User: What is the target, and where does the binder sit on it?

Model: It is an HMA domain-containing protein from Cyclobacterium, possibly just one domain of it. The site spans strands and neighboring loops, with many acidic side chains and a few hydrophobic ones. A 90-residue minibinder meets it with helices 1 and 4.

User: Here is the target sequence: MTHLITANQKHQMVEVFKTNVSHPKNAKSLVEIIHRQFPAYRANFDLEDCDNILRVECAGKLPHAPYIIETLQRTGFHAEVLADEKENQEDTRG

And here is the starting binder: NQEIQEQLEKRFKSIVRTLKFIQEENPGKKILIEYLIEKAKKLFKSPKKFEKLIEKAIKILEKEGILSREYKKRINHSLKKVKELKAQLQ

Predicted starting complex, target first:
Amino acid sequence: MTHLITANQKHQMVEVFKTNVSHPKNAKSLVEIIHRQFPAYRANFDLEDCDNILRVECAGKLPHAPYIIETLQRTGFHAEVLADEKENQEDTRG
Amino acid sequence: NQEIQEQLEKRFKSIVRTLKFIQEENPGKKILIEYLIEKAKKLFKSPKKFEKLIEKAIKILEKEGILSREYKKRINHSLKKVKELKAQLQ
Repeated sequence: MTHLITANQKHQMVEVFKTNVSHPKNAKSLVEIIHRQFPAYRANFDLEDCDNILRVECAGKLPHAPYIIETLQRTGFHAEVLADEKENQEDTRG
Repeated sequence: NQEIQEQLEKRFKSIVRTLKFIQEENPGKKILIEYLIEKAKKLFKSPKKFEKLIEKAIKILEKEGILSREYKKRINHSLKKVKELKAQLQ
């Protein structure tokens, strides 16, 4: 019983960031830093995306975005969380 | 403006790439999502029509229960940029 519950409860929650990380070597280095600093997180970049997307996932809870933003900032890069649904902001400004 | 048109194309490609990720993760809806992808690709020269198609696609994918928070954020971010870039052309 207990092992079935443990095995079936693993699911990934993902936070997604726009970044200015463009070189694959920097992306690999940052992934290694994130995995070392946050062993429960798994990260990967999509550098083909024009926003140089960073995905960070964690089983059972949303990754803590401020820690990821700070980690990139300390290594000379920028990250910002992609906004949730737009209705939380005025869209008349464009 | 050539710069704005290049940025629009990057946004269109970002959205199509995200639709492909959704398709890979939801093989039971492969035909539906392939239809959306192929329609979107044909509209790269028509930003207004592309935008309207993607707004419909978001609603369709939400109704099917296959649009994750992550992918919705990626599509909406690029869609917001499409709207902003279109305004700069006017």

What kind of evidence do we have?

Model: All the structures and outcomes here come from model predictions, and none from experiment. Each round mutates the binder and compares the result with the best design so far.

User: The first round makes Phe21→Ile and Arg69→Asn. Phe21 grazes target Asp46. Arg69 forms salt bridges with target Glu15 and Asp84, hydrogen-bonds to the Val14 backbone and rests on Leu62. What happens?

Model: The pair is predicted to impair binding. Ile21 still grazes Asp46, but Asn69 only brushes Asp84. A short, neutral amide probably cannot replace arginine's reach and charge.

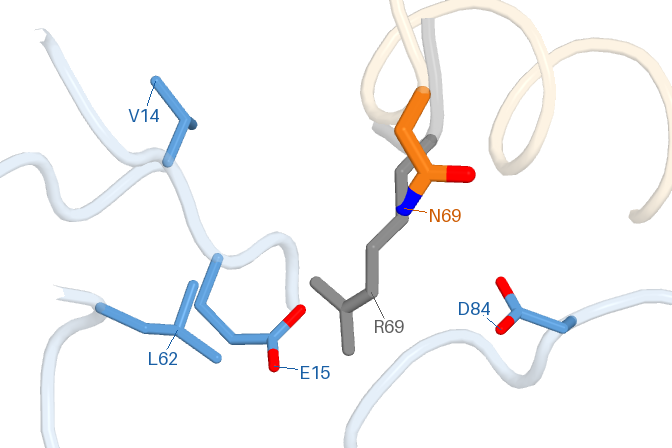
Arg69→Asn near target Val14, Glu15, Leu62 and Asp84, with the old side chain gray, the new one orange and target residues blue. Here and below, any dashes link polar atoms that lie close in one sampled model; the description keeps to bonds found in a majority of the models.

User: What about Arg17→Glu with Lys73→Tyr? Arg17 pairs with target Asp46 and Glu48. Lys73 pairs with target Glu15 and Asp84, lies against Val16, Leu82 and Ala83, and hydrogen-bonds to the Leu82 backbone.

Model: This is expected to be a much weaker binder, and no reliable pose emerges. Removing two positive charges and adding a negative one likely suits this acidic surface poorly.

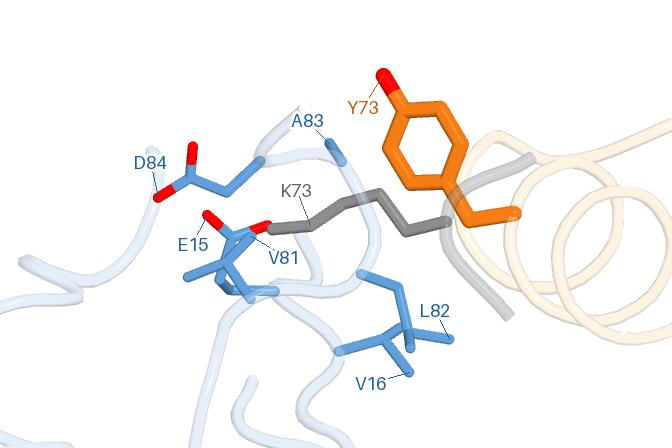
Lys73→Tyr near target Glu15, Val16, Leu82 and Asp84.

User: And Arg11→Gln with Arg17→Tyr? Arg11 touches target Cys50 and pairs with Asp51, while Arg17 has its two acidic partners.

Model: The calculation strongly disfavors it. Gln11 hardly reaches the target, and Tyr17 only leans on Glu48. Losing helix 1's salt bridges is the likely cost.

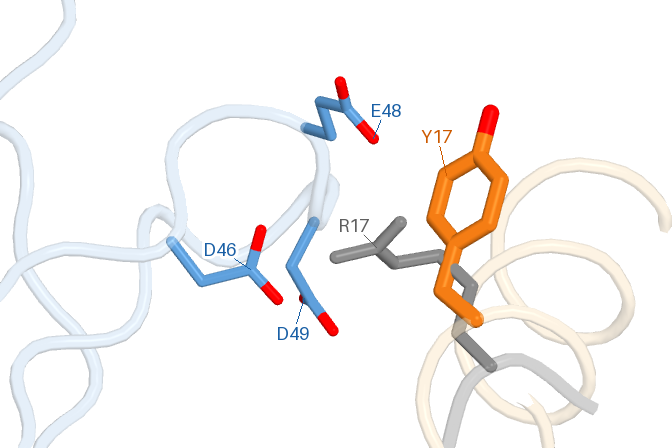
Arg17→Tyr near target Asp46, Glu48 and Asp49.

User: Next come Phe21→Trp, at the light Asp46 contact, and Arg74→Asp. Arg74 bridges target Asp46 and Asp49 and lies against Ile53.

Model: Binding is predicted to diminish sharply, and the model cannot place the binder with confidence. Asp74 would plausibly repel both aspartates, though the bulky tryptophan may contribute.

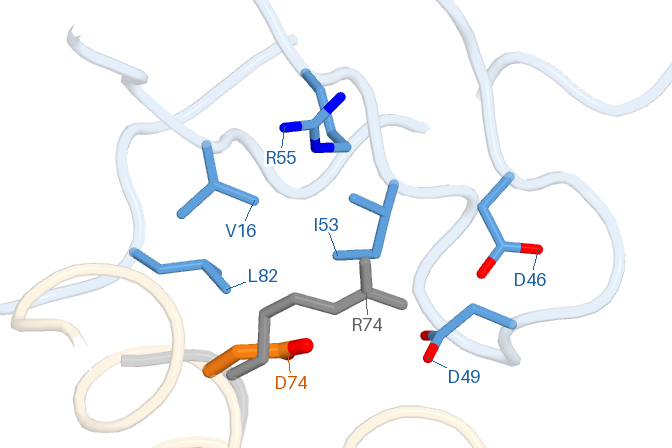
Arg74→Asp, laid onto the earlier design's pose, near target Asp46, Asp49 and Ile53.

User: What about Lys73→Arg, between target Glu15 and Asp84, with Lys83→Arg, which has no steady target contact?

Model: This variant is expected to be a weaker binder. Arg73 keeps the lysine's contacts and Arg83 gains none, while binder Arg69 slips off target Leu62. The contacts do little to explain the result.

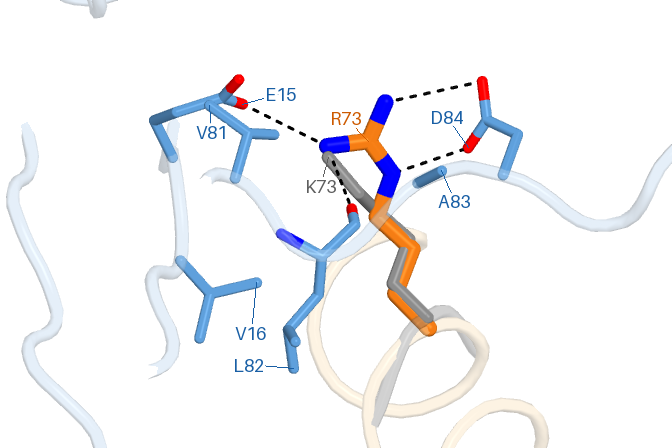
Lys73→Arg near target Glu15, Val16, Leu82 and Asp84.

User: Now Arg69→Lys, at the contact with target Val14, Glu15 and Asp84, plus Ser78→Arg, where serine grazes target Asp51.

Model: These are predicted to impair binding severely, leaving no dependable pose. Lysine may lack arginine's spread of hydrogen-bond donors, or Arg78 may crowd the interface.

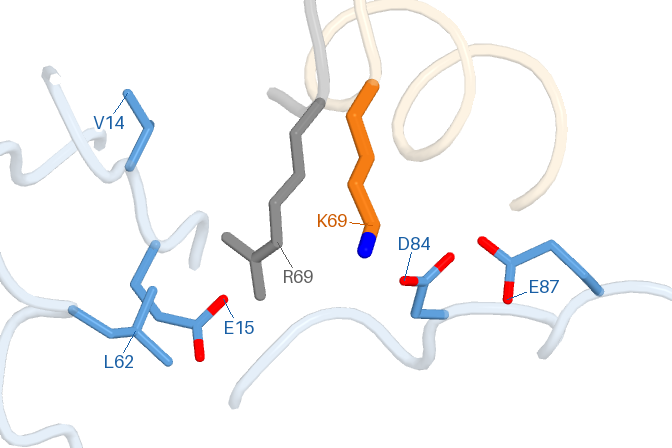
Arg69→Lys near target Val14, Glu15, Leu62 and Asp84.

User: How about Arg11→Tyr, beside target Cys50 and Asp51, with Glu84→Trp, which has no lasting target contact?

Model: Predicted binding is about unchanged. Tyr11 lies against both target residues and hydrogen-bonds to Asp51, perhaps making up for the salt bridge. Trp84 finds no partner.

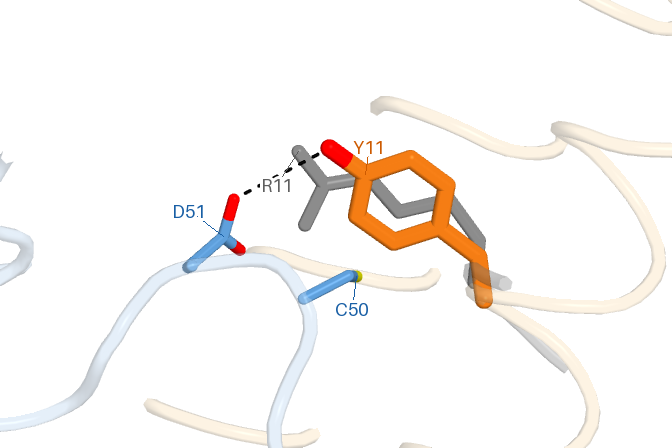
Arg11→Tyr near target Cys50 and Asp51.

User: Then Arg17→Gln and Arg74→Tyr? Both arginines pair with target Asp46, and they also reach Glu48 and Asp49, respectively.

Model: The result is strongly disfavored by the calculation, with no trustworthy pose. Neutral polar groups seem unable to stand in for both charges at this acidic cluster.

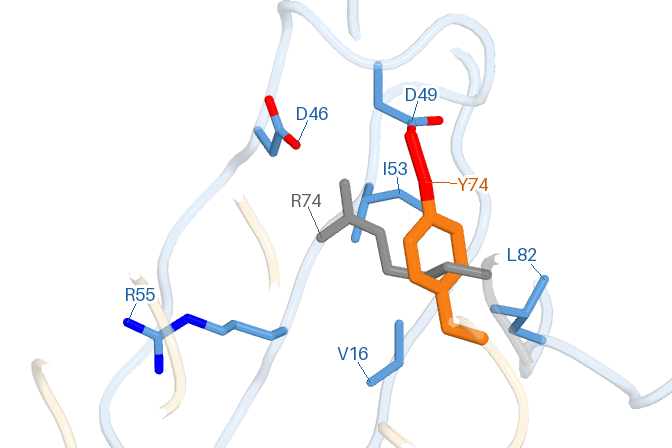
Arg74→Tyr near target Asp46, Asp49 and Ile53.

User: What of Arg11→Ile and Arg74→Ile, whose arginines pair with target Asp51, Asp46 and Asp49?

Model: A much weaker binder is expected. Ile11 still touches target Cys50 and Ile74 touches Ile53, but their salt bridges vanish. Hydrophobic contact apparently cannot compensate, even with binder Lys81 now pairing with Asp51.

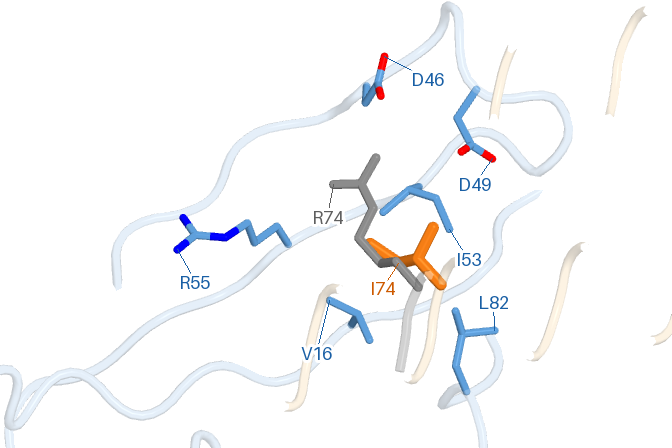
Arg74→Ile near target Asp46, Asp49 and Ile53.

User: Arg11→Tyr returns at target Cys50 and Asp51, now with Lys80→Trp, which has no steady partner.

Model: The calculation neither favors nor disfavors it. Tyr11 again hydrogen-bonds to Asp51, and Trp80 stays clear of the target. Position 11 evidently can manage without a charge.

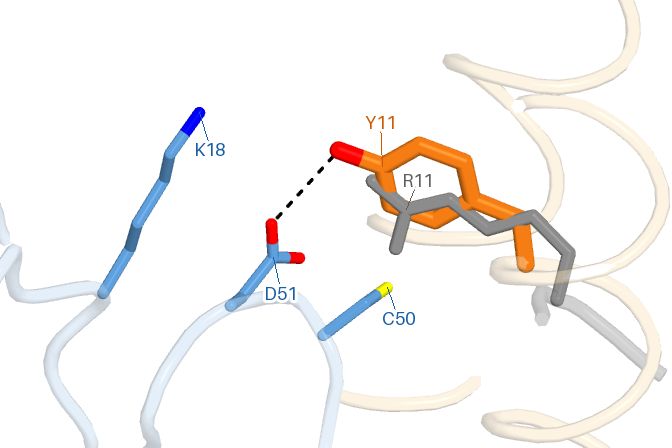
Arg11→Tyr near target Lys18, Cys50 and Asp51.

User: And Lys72→Glu with Lys73→Glu? Lys72 pairs with target Glu85, and Lys73 with Glu15 and Asp84.

Model: They are predicted to diminish binding greatly. Glu72 loses contact, and Glu73 touches Ala83 but sits close to Glu15, so attraction probably turns into repulsion. Binder Arg69 also loses target Asp84 and Leu62.

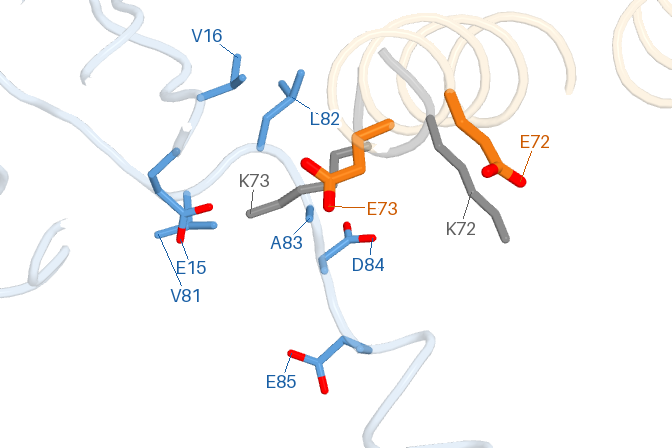
Lys73→Glu and Lys72→Glu near target Glu15, Asp84 and Glu85.

User: Next is Arg74→Thr, at target Asp46, Asp49 and Ile53, with Glu84→Lys, away from the contacts.

Model: The calculation disfavors this heavily. Thr74 only skims the target and Lys84 finds no partner. The pose shifts, and binder Glu70 loses its salt bridge to target Arg55, suggesting that Arg74 helps position helix 4.

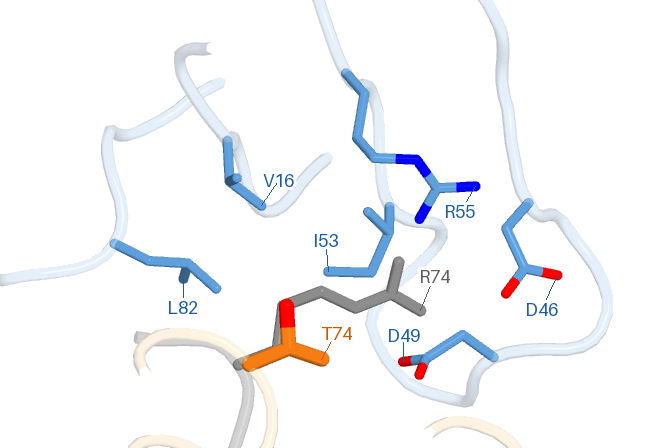
Arg74→Thr near target Val16, Asp46, Asp49 and Leu82.

User: What about Arg11→Phe, by target Cys50 and Asp51, with Lys80→Gln, which lacks a steady contact?

Model: That is expected to be a far weaker binder. Phe11 touches Cys50 but lacks the hydroxyl that lets tyrosine bond to Asp51. Leaving that acid short of a partner may matter, although Gln80, still out of contact, cannot be ruled out.

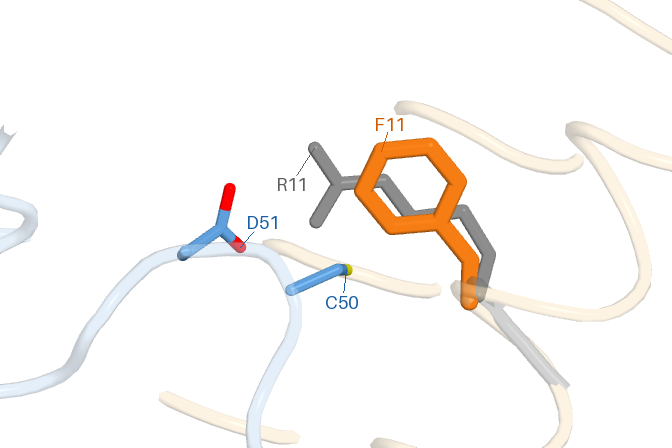
Arg11→Phe near target Cys50 and Asp51.

User: Now Phe12→Ala in helix 1 and Lys29→Asn in a loop. Neither residue steadily touches the target.

Model: The pair is predicted to improve binding, and it becomes the best design so far, so both mutations carry forward. Neither new residue contacts the target. Binder Arg17 now presses against target Asp46, while Arg11 leaves Cys50 and His77 loses its hydrogen bond to Asp51. These shifts do not clearly explain the gain.

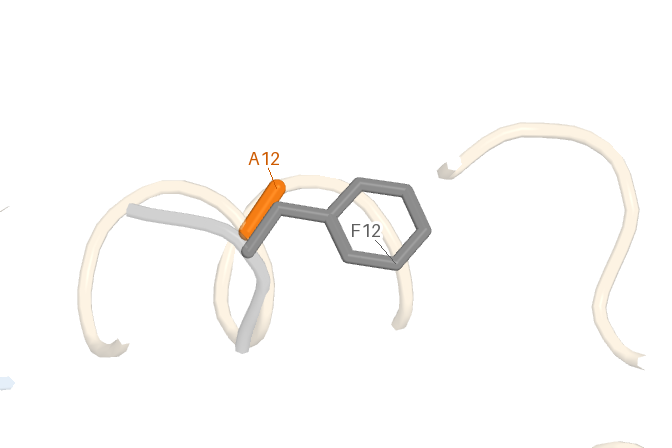
Phe12→Ala, with no target residue close enough to be drawn.

User: On that design, what do Arg11→Gln and Lys73→Glu do? Arg11 pairs with target Asp51, and Lys73 with Glu15 and Asp84.

Model: They are predicted to impair binding badly, and no convincing pose remains. An acid at 73 is likely repelled, while Gln11 gives up another salt bridge.

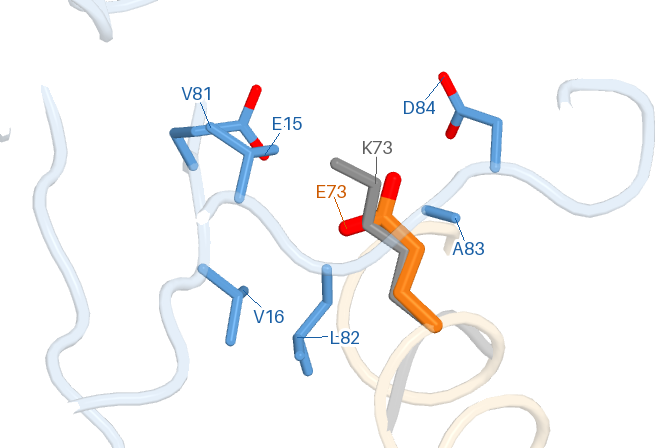
Lys73→Glu, laid onto the earlier design's pose, near target Glu15, Leu82 and Asp84.

User: And Arg69→Glu with Arg74→Asp? Arg69 pairs with target Glu15 and Asp84. Arg74 pairs with Asp46 and Asp49 and lies against Val16 and Ile53.

Model: A far weaker binder is expected, again without a reliable pose. Each new acid would face acidic partners, making repulsion the likely cause.

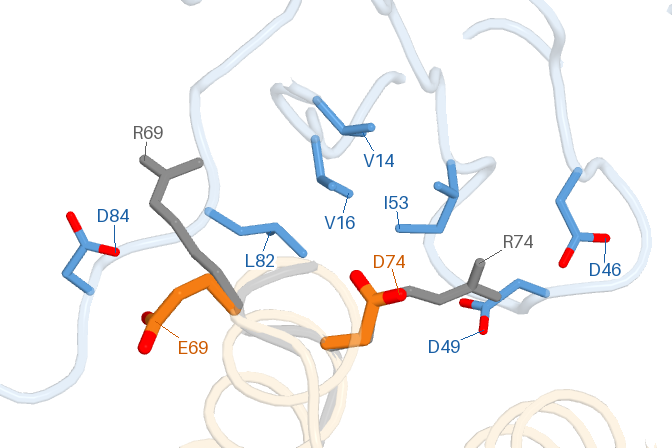
Arg74→Asp and Arg69→Glu, laid onto the earlier design's pose, near target Val14, Asp46, Asp49 and Asp84.

User: What if Arg11→Tyr, at target Asp51, joins Lys73→Arg, at target Glu15 and Asp84?

Model: The combination is strongly disfavored by the calculation. Tyr11 touches Cys50 and bonds to Asp51, and Arg73 keeps the lysine's contacts, though binder Arg74 leaves target Val16. Tyrosine's earlier tolerance casts suspicion on Arg73, but the background has changed, and the contacts do not explain so large a drop.

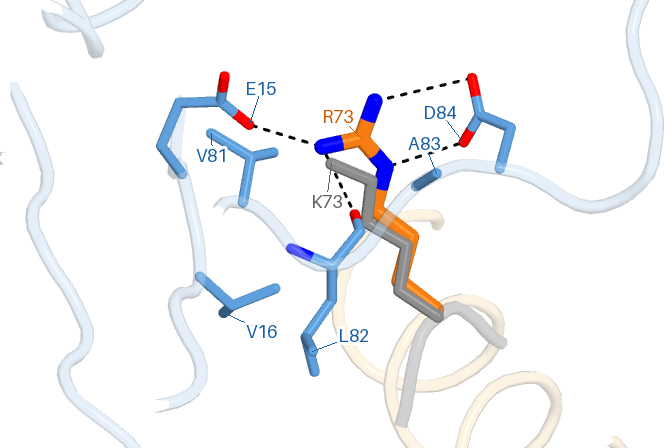
Lys73→Arg near target Glu15, Val16, Leu82 and Asp84.

User: How does Lys73→Arg, between those same acids, fare with His77→Tyr? His77 rests on target Leu82.

Model: Binding is predicted to diminish. Tyr77 spreads across target Lys18, Asp51 and Leu82, and Arg73 keeps its salt bridges, but binder Arg74 again leaves Val16. Every variant with Arg73 has fallen behind, hinting that the slimmer lysine fits better.

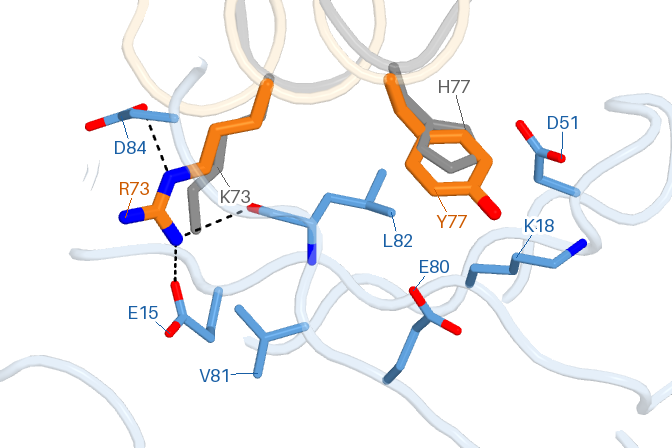
Lys73→Arg and His77→Tyr near target Glu15, Lys18, Asp51, Leu82 and Asp84.

User: What about Arg11→His and Ser78→His? Arg11 pairs with target Asp51, and Ser78 now has no steady contact.

Model: These are predicted to boost binding, and both are kept. His11 gives up the salt bridge and rests on target Cys50. His78 lies against Asp49 and Asp51 and hydrogen-bonds to Asp49. Binder His77 regains its bond to Asp51, and binder Ser14 switches from Asp49 to the Cys50 backbone. The loop's acids thus keep polar partners, which may explain the gain, though neither mutation is tested alone.

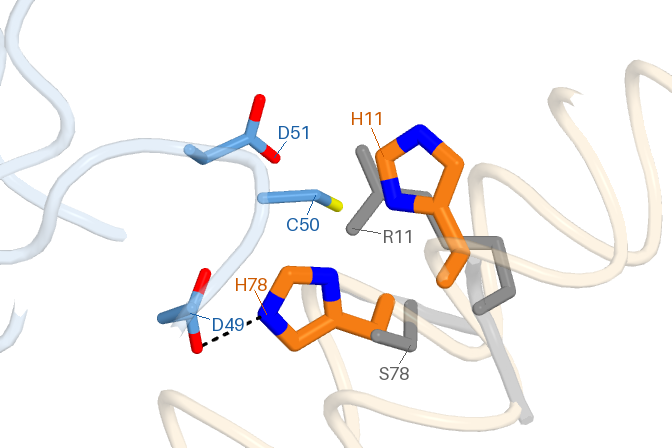
Arg11→His and Ser78→His near target Asp49, Cys50 and Asp51.

User: Which design is best overall?

Model: The one carrying Arg11→His, Phe12→Ala, Lys29→Asn and Ser78→His. It is expected to be a stronger binder than the start, and its interface is predicted with confidence.

Its sequence is: NQEIQEQLEKHAKSIVRTLKFIQEENPGNKILIEYLIEKAKKLFKSPKKFEKLIEKAIKILEKEGILSREYKKRINHHLKKVKELKAQLQ

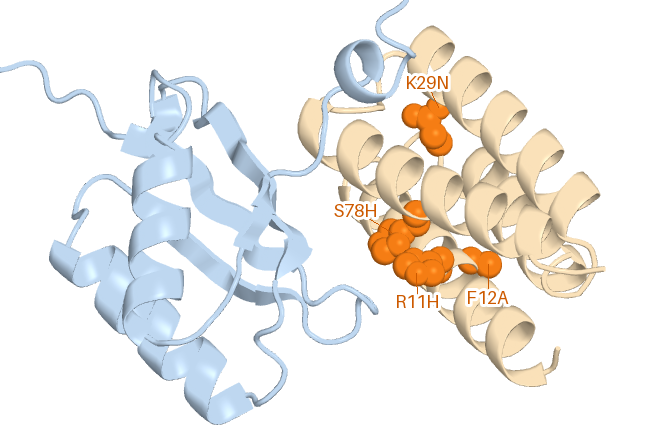
The final complex, with the target pale blue, the binder pale orange and side chains that differ from the start as orange spheres.

User: So what does this target want from a binder?

Model: The predictions favor long, positive side chains facing its acids: binder Arg69 and Lys73 toward target Glu15 and Asp84, Arg74 toward Asp46 and Asp49, and Arg17 toward Asp46 and Glu48. Lys73 and Arg74 also lie along hydrophobic target residues such as Val16. Binder Lys72 pairs with target Glu85, and binder Glu70 supplies an acid for target Arg55.

Around target Asp49, Cys50 and Asp51, they favor hydrogen-bonding groups, such as histidines at binder positions 77 and 78. Position 11 can hold arginine, histidine or, in the starting background, tyrosine.

They disfavor acidic or neutral replacements at 17, 69, 73 and 74, purely hydrophobic residues at 11, and even swaps between lysine and arginine at 69 and 73. Since the mutations all come in pairs, the advice for any single position remains an inference.